The site on ribonuclease P protein component 1 from a Candidatus Woesearchaeota archaeon poses a problem of mixed chemistry. Hydrophobic side chains and exposed backbone lie among lysines and arginines, whose long carbon stems end in positive charges. A binder has to cover the greasy surface without leaving polar groups buried and unpaired.

Target: MEKNVDILRGEFIGKQVKALNKGTEGKIIDESKNSFLIRTKNNMKKRLLKQNALFELKLKSGNALIDGNSILMKPEDRIKIRKPAQRVPKI

Starting nanobody: QVQLVESGGGSVQAGGSLRLSCAASGTTLSSATVGWFRQAPGKEREGVAALDAALNIMYYADSVKGRFTVSLDNAKNTVYLQMNSLKPEDTALYYCAATRRNIEDPFKPEEYDYWGQGTQVTVSA

Folding the sequences together gives this model.
């Protein structure tokens, strides 16, 4: 089971997504470095580009809004994402 | 010493708006996960929104989706909760919380290491 906070390291195929800045939504059926392929309610396939997009992913207990620029990578590379190194606070 | 200080609470009529602030010292929120929680009298504390600033992921509970927005002002090291279209059921003591650890559920209080004192929000019908 994928964990909510590690959503970026999990499988997106099968999840419901909405591109908020474009109003397009559907079920993710494939993912590439630069895009999702989704199936809409009308059973049409549409390509959603990740760059400069804001995606809403439905979770069990709420929603996650993901900056598409943060996932502009192949799925196999996305699974390896770690949080950026913590900056040491200046004194 | 990490400190989180909430502000911006108050009383409003239903349909109104408030913006809560969570100012941090002793840690940098741009590399943290910040959660907003609320607790009404007689109820358990519940998560309503969260921001993973490093990965730019925002989380919203179903009860506040579309009405609340979380954001970060990096220059002020402050996270905001903009609350619009407020309802009487939003009445609660609101807390911000923060952690630098990876967490499993942004809405679970036990995942967070640092907590503010809380700010009261009261929404009258």
């Amino acid at each position: 089971m994928e964990k909510n906070v590690d959503i970026l390291r999990g499988e997106f195929i099968g999840k419901q997504v909405k591109a908020l800045n474009k109003g397009t939504e559907g079920k993710i059926i494939d993912e590439s470095k630069n895009s999702f392929l989704i199936r809409t309610k009308n059973n049409m396939k549409k390509r959603l580009l990740k760059q400069n997009a804001l995606f809403e992913l439905k979770l069990k207990s709420g929603n996650a809004l993901i900056d598409g620029n943060s996932i502009l990578m192949k799925p196999e590379d996305r699974i390896k994402i770690r949080k950026p190194a913590q900056r040491v606070p200046k004194i | 010493q990490v400190q989180l200080v909430e502000s911006g609470g108050g009383s409003v009529q239903a349909g109104g708006s408030l913006r809560l602030s969570c100012a941090a010292s002793g840690t940098t929120l741009s590399s943290a996960t910040v959660g907003w929680f609320r607790q009404a009298p007689g109820k358990e504390r519940e998560g309503v929104a969260a921001l993973d600033a490093a990965l730019n992921i925002m989380y919203y509970a179903d009860s506040v989706k579309g009405r609340f927005t979380v954001s970060l002002d990096n220059a002020k090291n402050t996270v905001y909760l903009q609350m619009n279209s407020l309802k009487p059921e939003d009445t609660a003591l609101y807390y911000c919380a923060a952690t630098r650890r990876n967490i499993e559920d942004p809405f679970k209080p036990e995942e967070y290491d640092y907590w503010g004192q809380g700010t009261q929000v009261t929404v009258s019908a």

Every structure and binding effect here comes from computation, not experiment. Residues are numbered sequentially along each chain, without an antibody numbering scheme.

At the start, binder Met58 and Tyr60 pair their backbones with target Leu65 and Asn63, while binder Thr33 and Asp52 engage target Lys83. Each mutant is made from and compared with the reference, the best design so far.

## Mutant 1: position 110

The change is glutamate 110 to serine, at a CDR3 position with no steady target contact. With serine present, the binder's predicted hold stays about the same, and the reference stands. Serine finds no partner either, which probably explains the indifference.

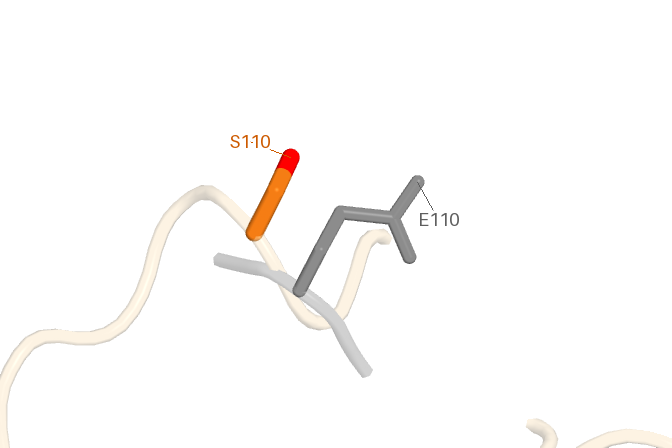
Glutamate 110 to serine, with the old side chain gray and the new one orange; target residues, blue in other close-ups, are too distant to draw. Dashes in these pictures mark polar contacts in a single prediction; the description keeps to bonds found in a majority of the models.

## Mutant 2: positions 57 and 100

This mutant takes isoleucine 57 to threonine in CDR2 and arginine 100 to serine in CDR3. Ile57 rests against target Leu8, while Arg100 grazes target Lys83 and Gln86. Predicted binding deteriorates versus the reference. No reliable pose emerges, so lost hydrophobic surface at 57 is only a possible cause.

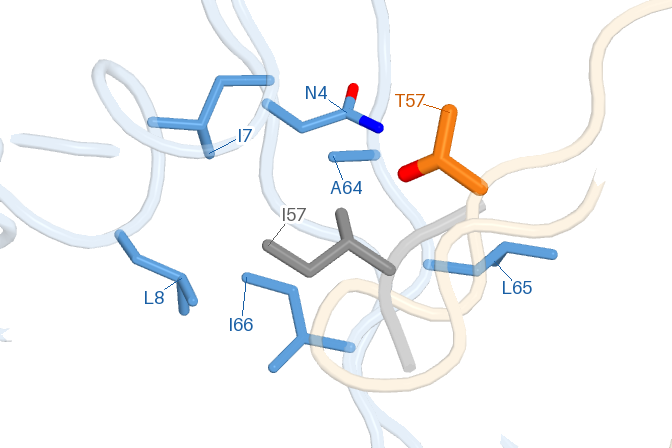
Isoleucine 57 to threonine, near target Ile7, Leu8 and Ile66.

## Mutant 3: positions 59 and 103

The changes are tyrosine 59 to methionine in CDR2 and isoleucine 103 to phenylalanine in CDR3. Tyr59 lies against target Leu59 and Ala64, and Ile103 against target Val5. Introduced together, they lower the predicted affinity. The binder cannot be placed with confidence, and either change in shape could be responsible.

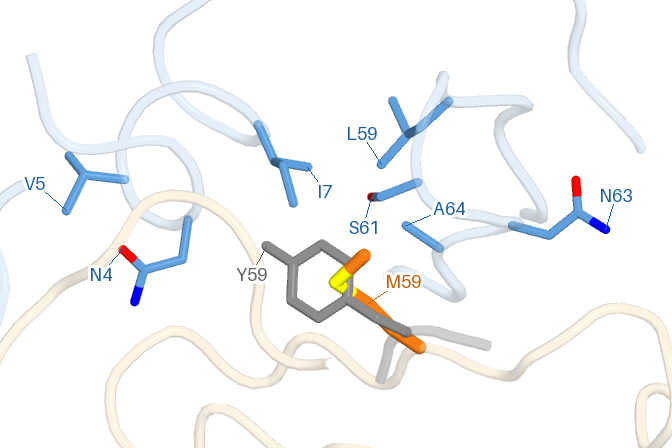
Tyrosine 59 to methionine, near target Leu59, Asn63 and Ala64.

## Mutant 4: positions 100 and 102

Consider arginine 100 to histidine with asparagine 102 to proline, both in CDR3. Arg100 brushes target Lys83 and Gln86, and Asn102 leans on that same lysine. The predicted call is little effect on binding, so neither is kept. An uncertain pose leaves this tolerance unexplained.

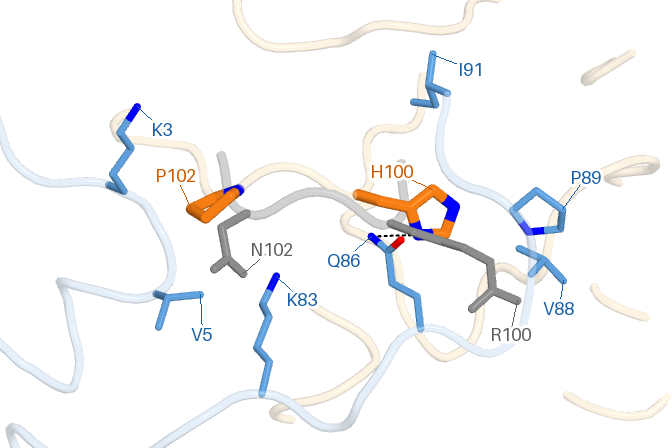
Arginine 100 to histidine and asparagine 102 to proline, near target Lys83 and Gln86.

## Mutant 5: positions 57 and 59

In CDR2, isoleucine 57 to asparagine accompanies tyrosine 59 to histidine. Ile57 touches target Leu8, and Tyr59 target Leu59 and Ala64. With both changes present, the binder's hold is expected to loosen. The new contacts are uncertain, but more polar side chains plausibly suit these hydrophobic partners less well.

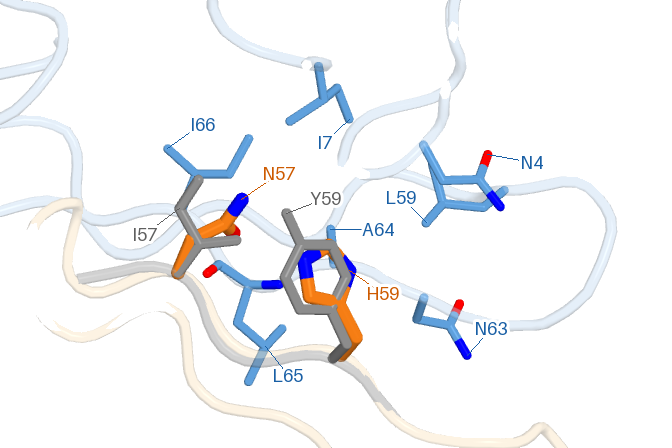
Isoleucine 57 to asparagine and tyrosine 59 to histidine, laid onto the reference pose near target Leu59, Ala64 and Ile66.

## Mutant 6: positions 54 and 58

The CDR2 changes are alanine 54 to valine and methionine 58 to lysine. Ala54 touches target Pro84, and Met58 meets target Leu65 through both packing and a backbone hydrogen bond. Predicted binding improves, and this mutant becomes the reference.

The pose shifts. Val54 sits against target Ile81 and Arg82, while binder Lys58 loses the packing but keeps the backbone bond, which needs no particular side chain. Binder Asp52 moves its salt bridge from target Lys83 to Arg82, binder Thr33 releases Lys83, and binder Leu55 trades target Leu8 for Arg78. Valine's extra hydrophobic bulk may favor this arrangement, but neither change is tested alone.

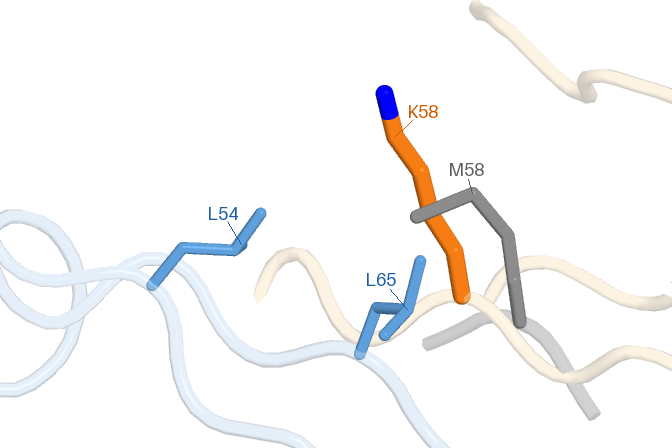
Methionine 58 to lysine, near target Leu54 and Leu65.

## Mutant 7: positions 102 and 105

CDR3 receives asparagine 102 to isoleucine and aspartate 105 to serine. Asn102 now hydrogen bonds to target Arg82, whereas Asp105 has no steady target partner. Introduced into the binder, the pair severely compromises predicted affinity. There is no dependable pose, though isoleucine's inability to form side-chain hydrogen bonds may contribute.

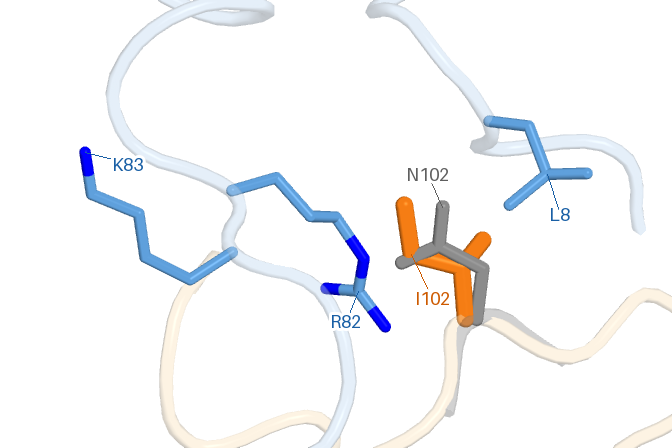
Asparagine 102 to isoleucine, laid onto the reference pose near target Leu8, Arg82 and Lys83.

## Mutant 8: positions 55 and 57

Look at leucine 55 to glutamine with isoleucine 57 to histidine. These CDR2 residues rest on target Arg78 and Ile66, respectively. The prediction is greatly reduced binding. The geometry is unresolved, but polar groups probably make poor substitutes against an arginine's carbon stem and an isoleucine.

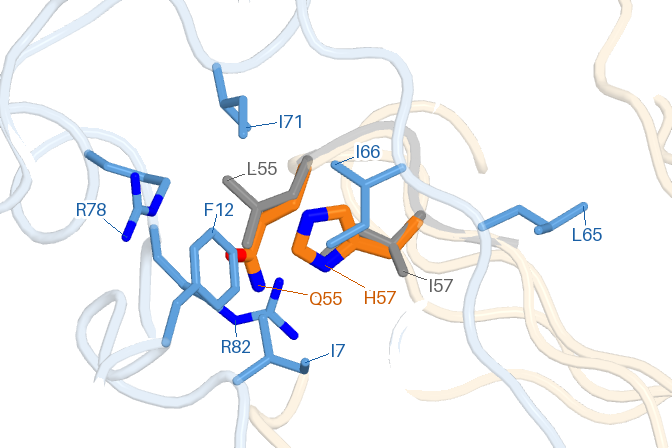
Leucine 55 to glutamine and isoleucine 57 to histidine, laid onto the reference pose near target Ile66 and Arg78.

## Mutant 9: positions 55 and 105

Leucine 55 to tyrosine comes with aspartate 105 to valine. Leu55 contacts target Arg78, and Asp105 makes no lasting target contact. With these changes, the predicted hold loosens sharply. No trustworthy pose results. The ring may be too bulky at 55, although both mutants that replace Asp105 fare badly, so that residue could matter indirectly.

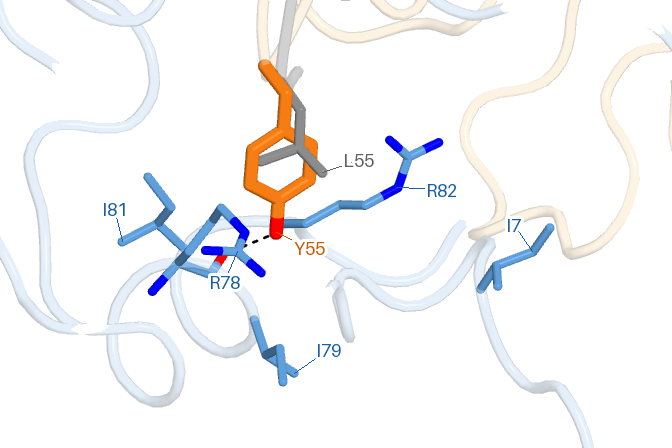
Leucine 55 to tyrosine, near target Arg78, Ile79 and Ile81.

## Mutant 10: positions 102 and 103

The CDR3 changes are asparagine 102 to aspartate and isoleucine 103 to leucine. Asn102 hydrogen bonds to target Arg82, and Ile103 has no steady contact in this pose. Computed binding deteriorates versus the reference.

Asp102 forms a salt bridge with target Arg9 but sits close to the negative target Asp6, whose backbone pairs with Leu103. Binder Glu104 gains contact with target Val5, while binder Val54 loses target Ile81. Charge repulsion and the lost contacts may outweigh the new bonds.

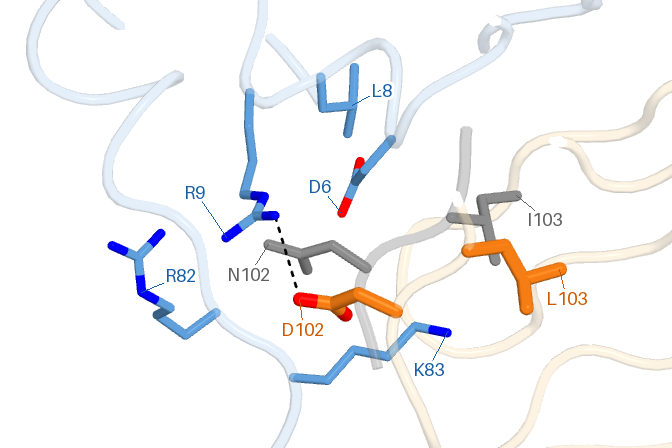
Asparagine 102 to aspartate and isoleucine 103 to leucine, near target Asp6, Arg9 and Arg82.

## Mutant 11: positions 32 and 104

This mutant takes alanine 32 to serine in CDR1 and glutamate 104 to arginine in CDR3. Ala32 has no steady target partner, and Glu104 lies against target Lys3. Together the changes give an improved predicted affinity, and both enter the reference.

Ser32 still makes no steady contact, Arg104 only skims target Asp6 and Leu8, and binder Asp62 gains packing against target Ser61. Removing a negative charge near Asp6 might help, but these light contacts do not clearly explain the gain.

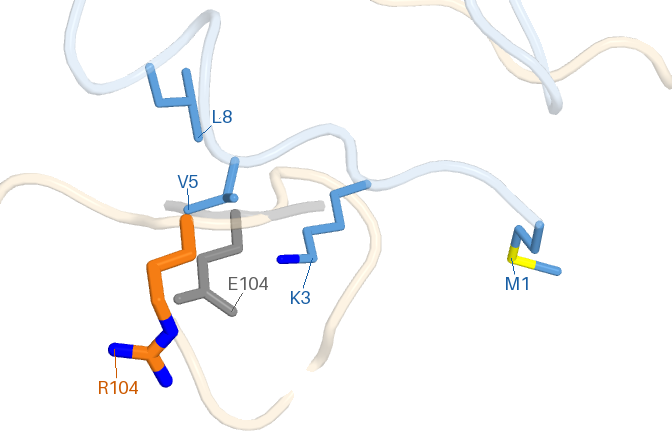
Glutamate 104 to arginine, near target Lys3, Val5 and Leu8.

## Mutant 12: positions 52 and 104

Consider aspartate 52 to glutamate in CDR2 with arginine 104 to tyrosine in CDR3. Asp52 bridges to target Arg82, and Arg104 grazes target Asp6 and Leu8. The predicted call is essentially unchanged binding, so the reference stays.

Glu52 pairs with target Arg9 instead, Tyr104 brushes target Lys3, Val5 and Ile7, and binder Val54 loses target Ile81. One salt bridge may roughly replace the other.

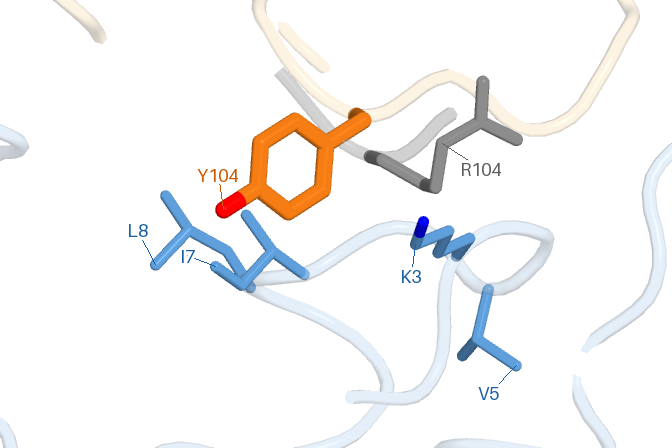
Arginine 104 to tyrosine, near target Lys3, Val5 and Ile7.

## Mutant 13: positions 59 and 101

Tyrosine 59 to arginine in CDR2 accompanies arginine 101 to lysine in CDR3. Tyr59 covers target Leu59 and Ala64, while Arg101 lightly touches target Arg82 and Lys83. With both changes present, the hold is predicted to loosen.

Arg59 keeps only Ala64, and Lys101 just reaches Lys83. The pose shifts, drawing binder Asp52 and Leu55 to target Asn4 and breaking CDR2's packing against target Ile66, Arg78 and Ile81. A flexible, charged side chain may anchor this loop less well than the ring.

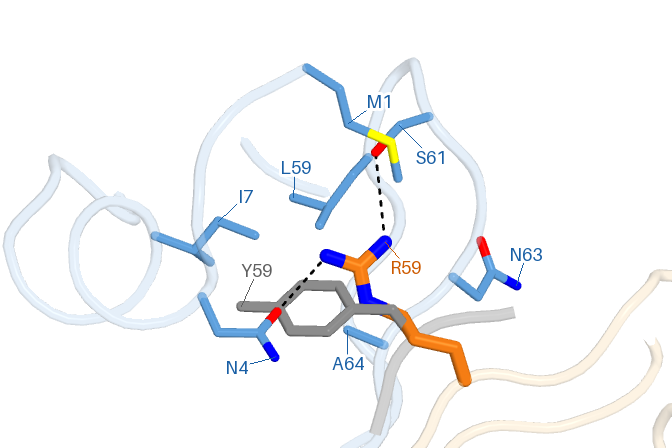
Tyrosine 59 to arginine, near target Asn4, Leu59 and Ala64.

## Mutant 14: position 59

The sole change is tyrosine 59 to asparagine, replacing the ring that lies against target Leu59 and Ala64. Predicted binding deteriorates steeply. No reliable pose is found, but here the loss belongs to one change. Together with the methionine, histidine and arginine mutants, it suggests that this patch prefers a large aromatic surface.

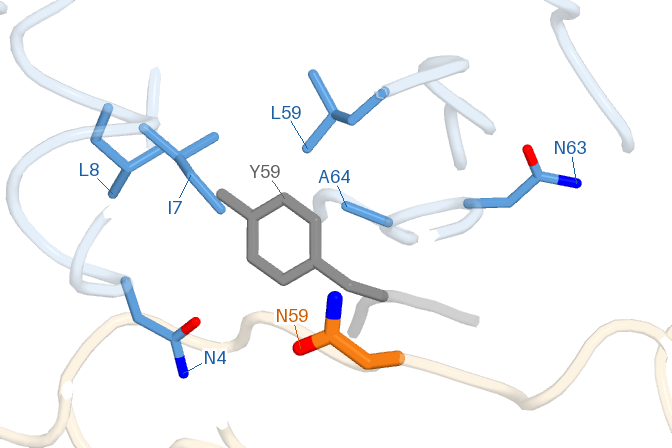
Tyrosine 59 to asparagine, near target Ile7, Leu59 and Ala64.

## Mutant 15: position 33

The change is threonine 33 to isoleucine in CDR1, where Thr33 hydrogen bonds to target Arg82. Introduced into the binder, it gives a greatly improved predicted affinity, making this mutant the reference.

Ile33 packs against Arg82, as does binder Val54, and the backbones of binder Ser31 and Ser32 gain hydrogen bonds to it. The likely lesson is that an arginine can be held in two ways at once, with hydrocarbon against its surface and backbone partners for its polar groups.

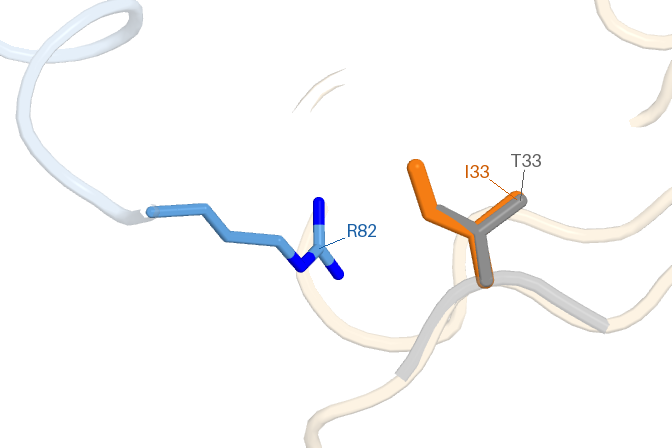
Threonine 33 to isoleucine beside target Arg82, with the old binder laid onto the new pose.

## Mutant 16: position 33

Look at isoleucine 33 to leucine, which replaces the residue against target Arg82 with its isomer. The prediction is reduced binding, so isoleucine stays. Leu33 contacts target Leu8 instead, and binder Arg104 settles against target Asp6. Since the isomers have similar size and hydrophobicity, the position of the branch probably matters.

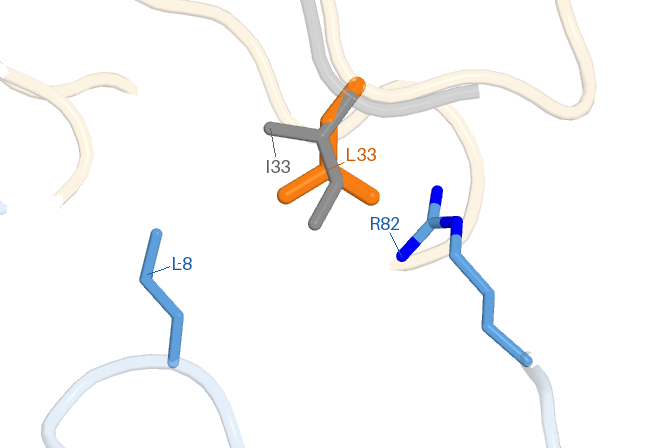
Isoleucine 33 to leucine, near target Leu8 and Arg82.

## What the target wants

The best design is mutant 15, predicted to bind far better than the start. It carries alanine 32 to serine, threonine 33 to isoleucine, alanine 54 to valine, methionine 58 to lysine and glutamate 104 to arginine.

Final nanobody: QVQLVESGGGSVQAGGSLRLSCAASGTTLSSSIVGWFRQAPGKEREGVAALDAVLNIKYYADSVKGRFTVSLDNAKNTVYLQMNSLKPEDTALYYCAATRRNIRDPFKPEEYDYWGQGTQVTVSA

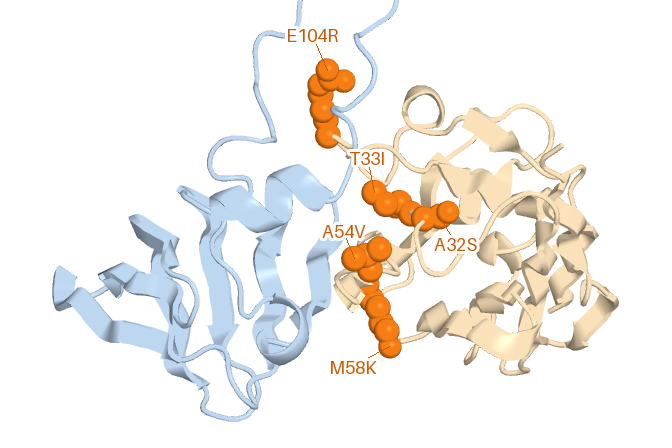
The final complex, with the target pale blue, the binder pale orange and side chains that differ from the start as orange spheres.

The predictions favor a binder that surrounds target Arg82, with isoleucine at 33, a compact hydrophobic residue at 54, an acid at 52, and hydrogen bonds from Asn102 and the CDR1 backbone. They also favor aliphatic residues at 55, against target Met73, Arg78 and Ile81, and at 57, against target Ile66. Binder Tyr59 covers target Leu59 and Ala64, while the backbones on either side of it pair with target Leu65 and Asn63. The evidence is firmest for Ile33 and Tyr59, where single changes isolate the effect.

The predictions argue against giving up the tyrosine at 59 or moving the branch at 33. Less certainly, because these changes come in pairs, they disfavor polar residues at 55 and 57, a bulky ring at 55, and isoleucine or aspartate at 102.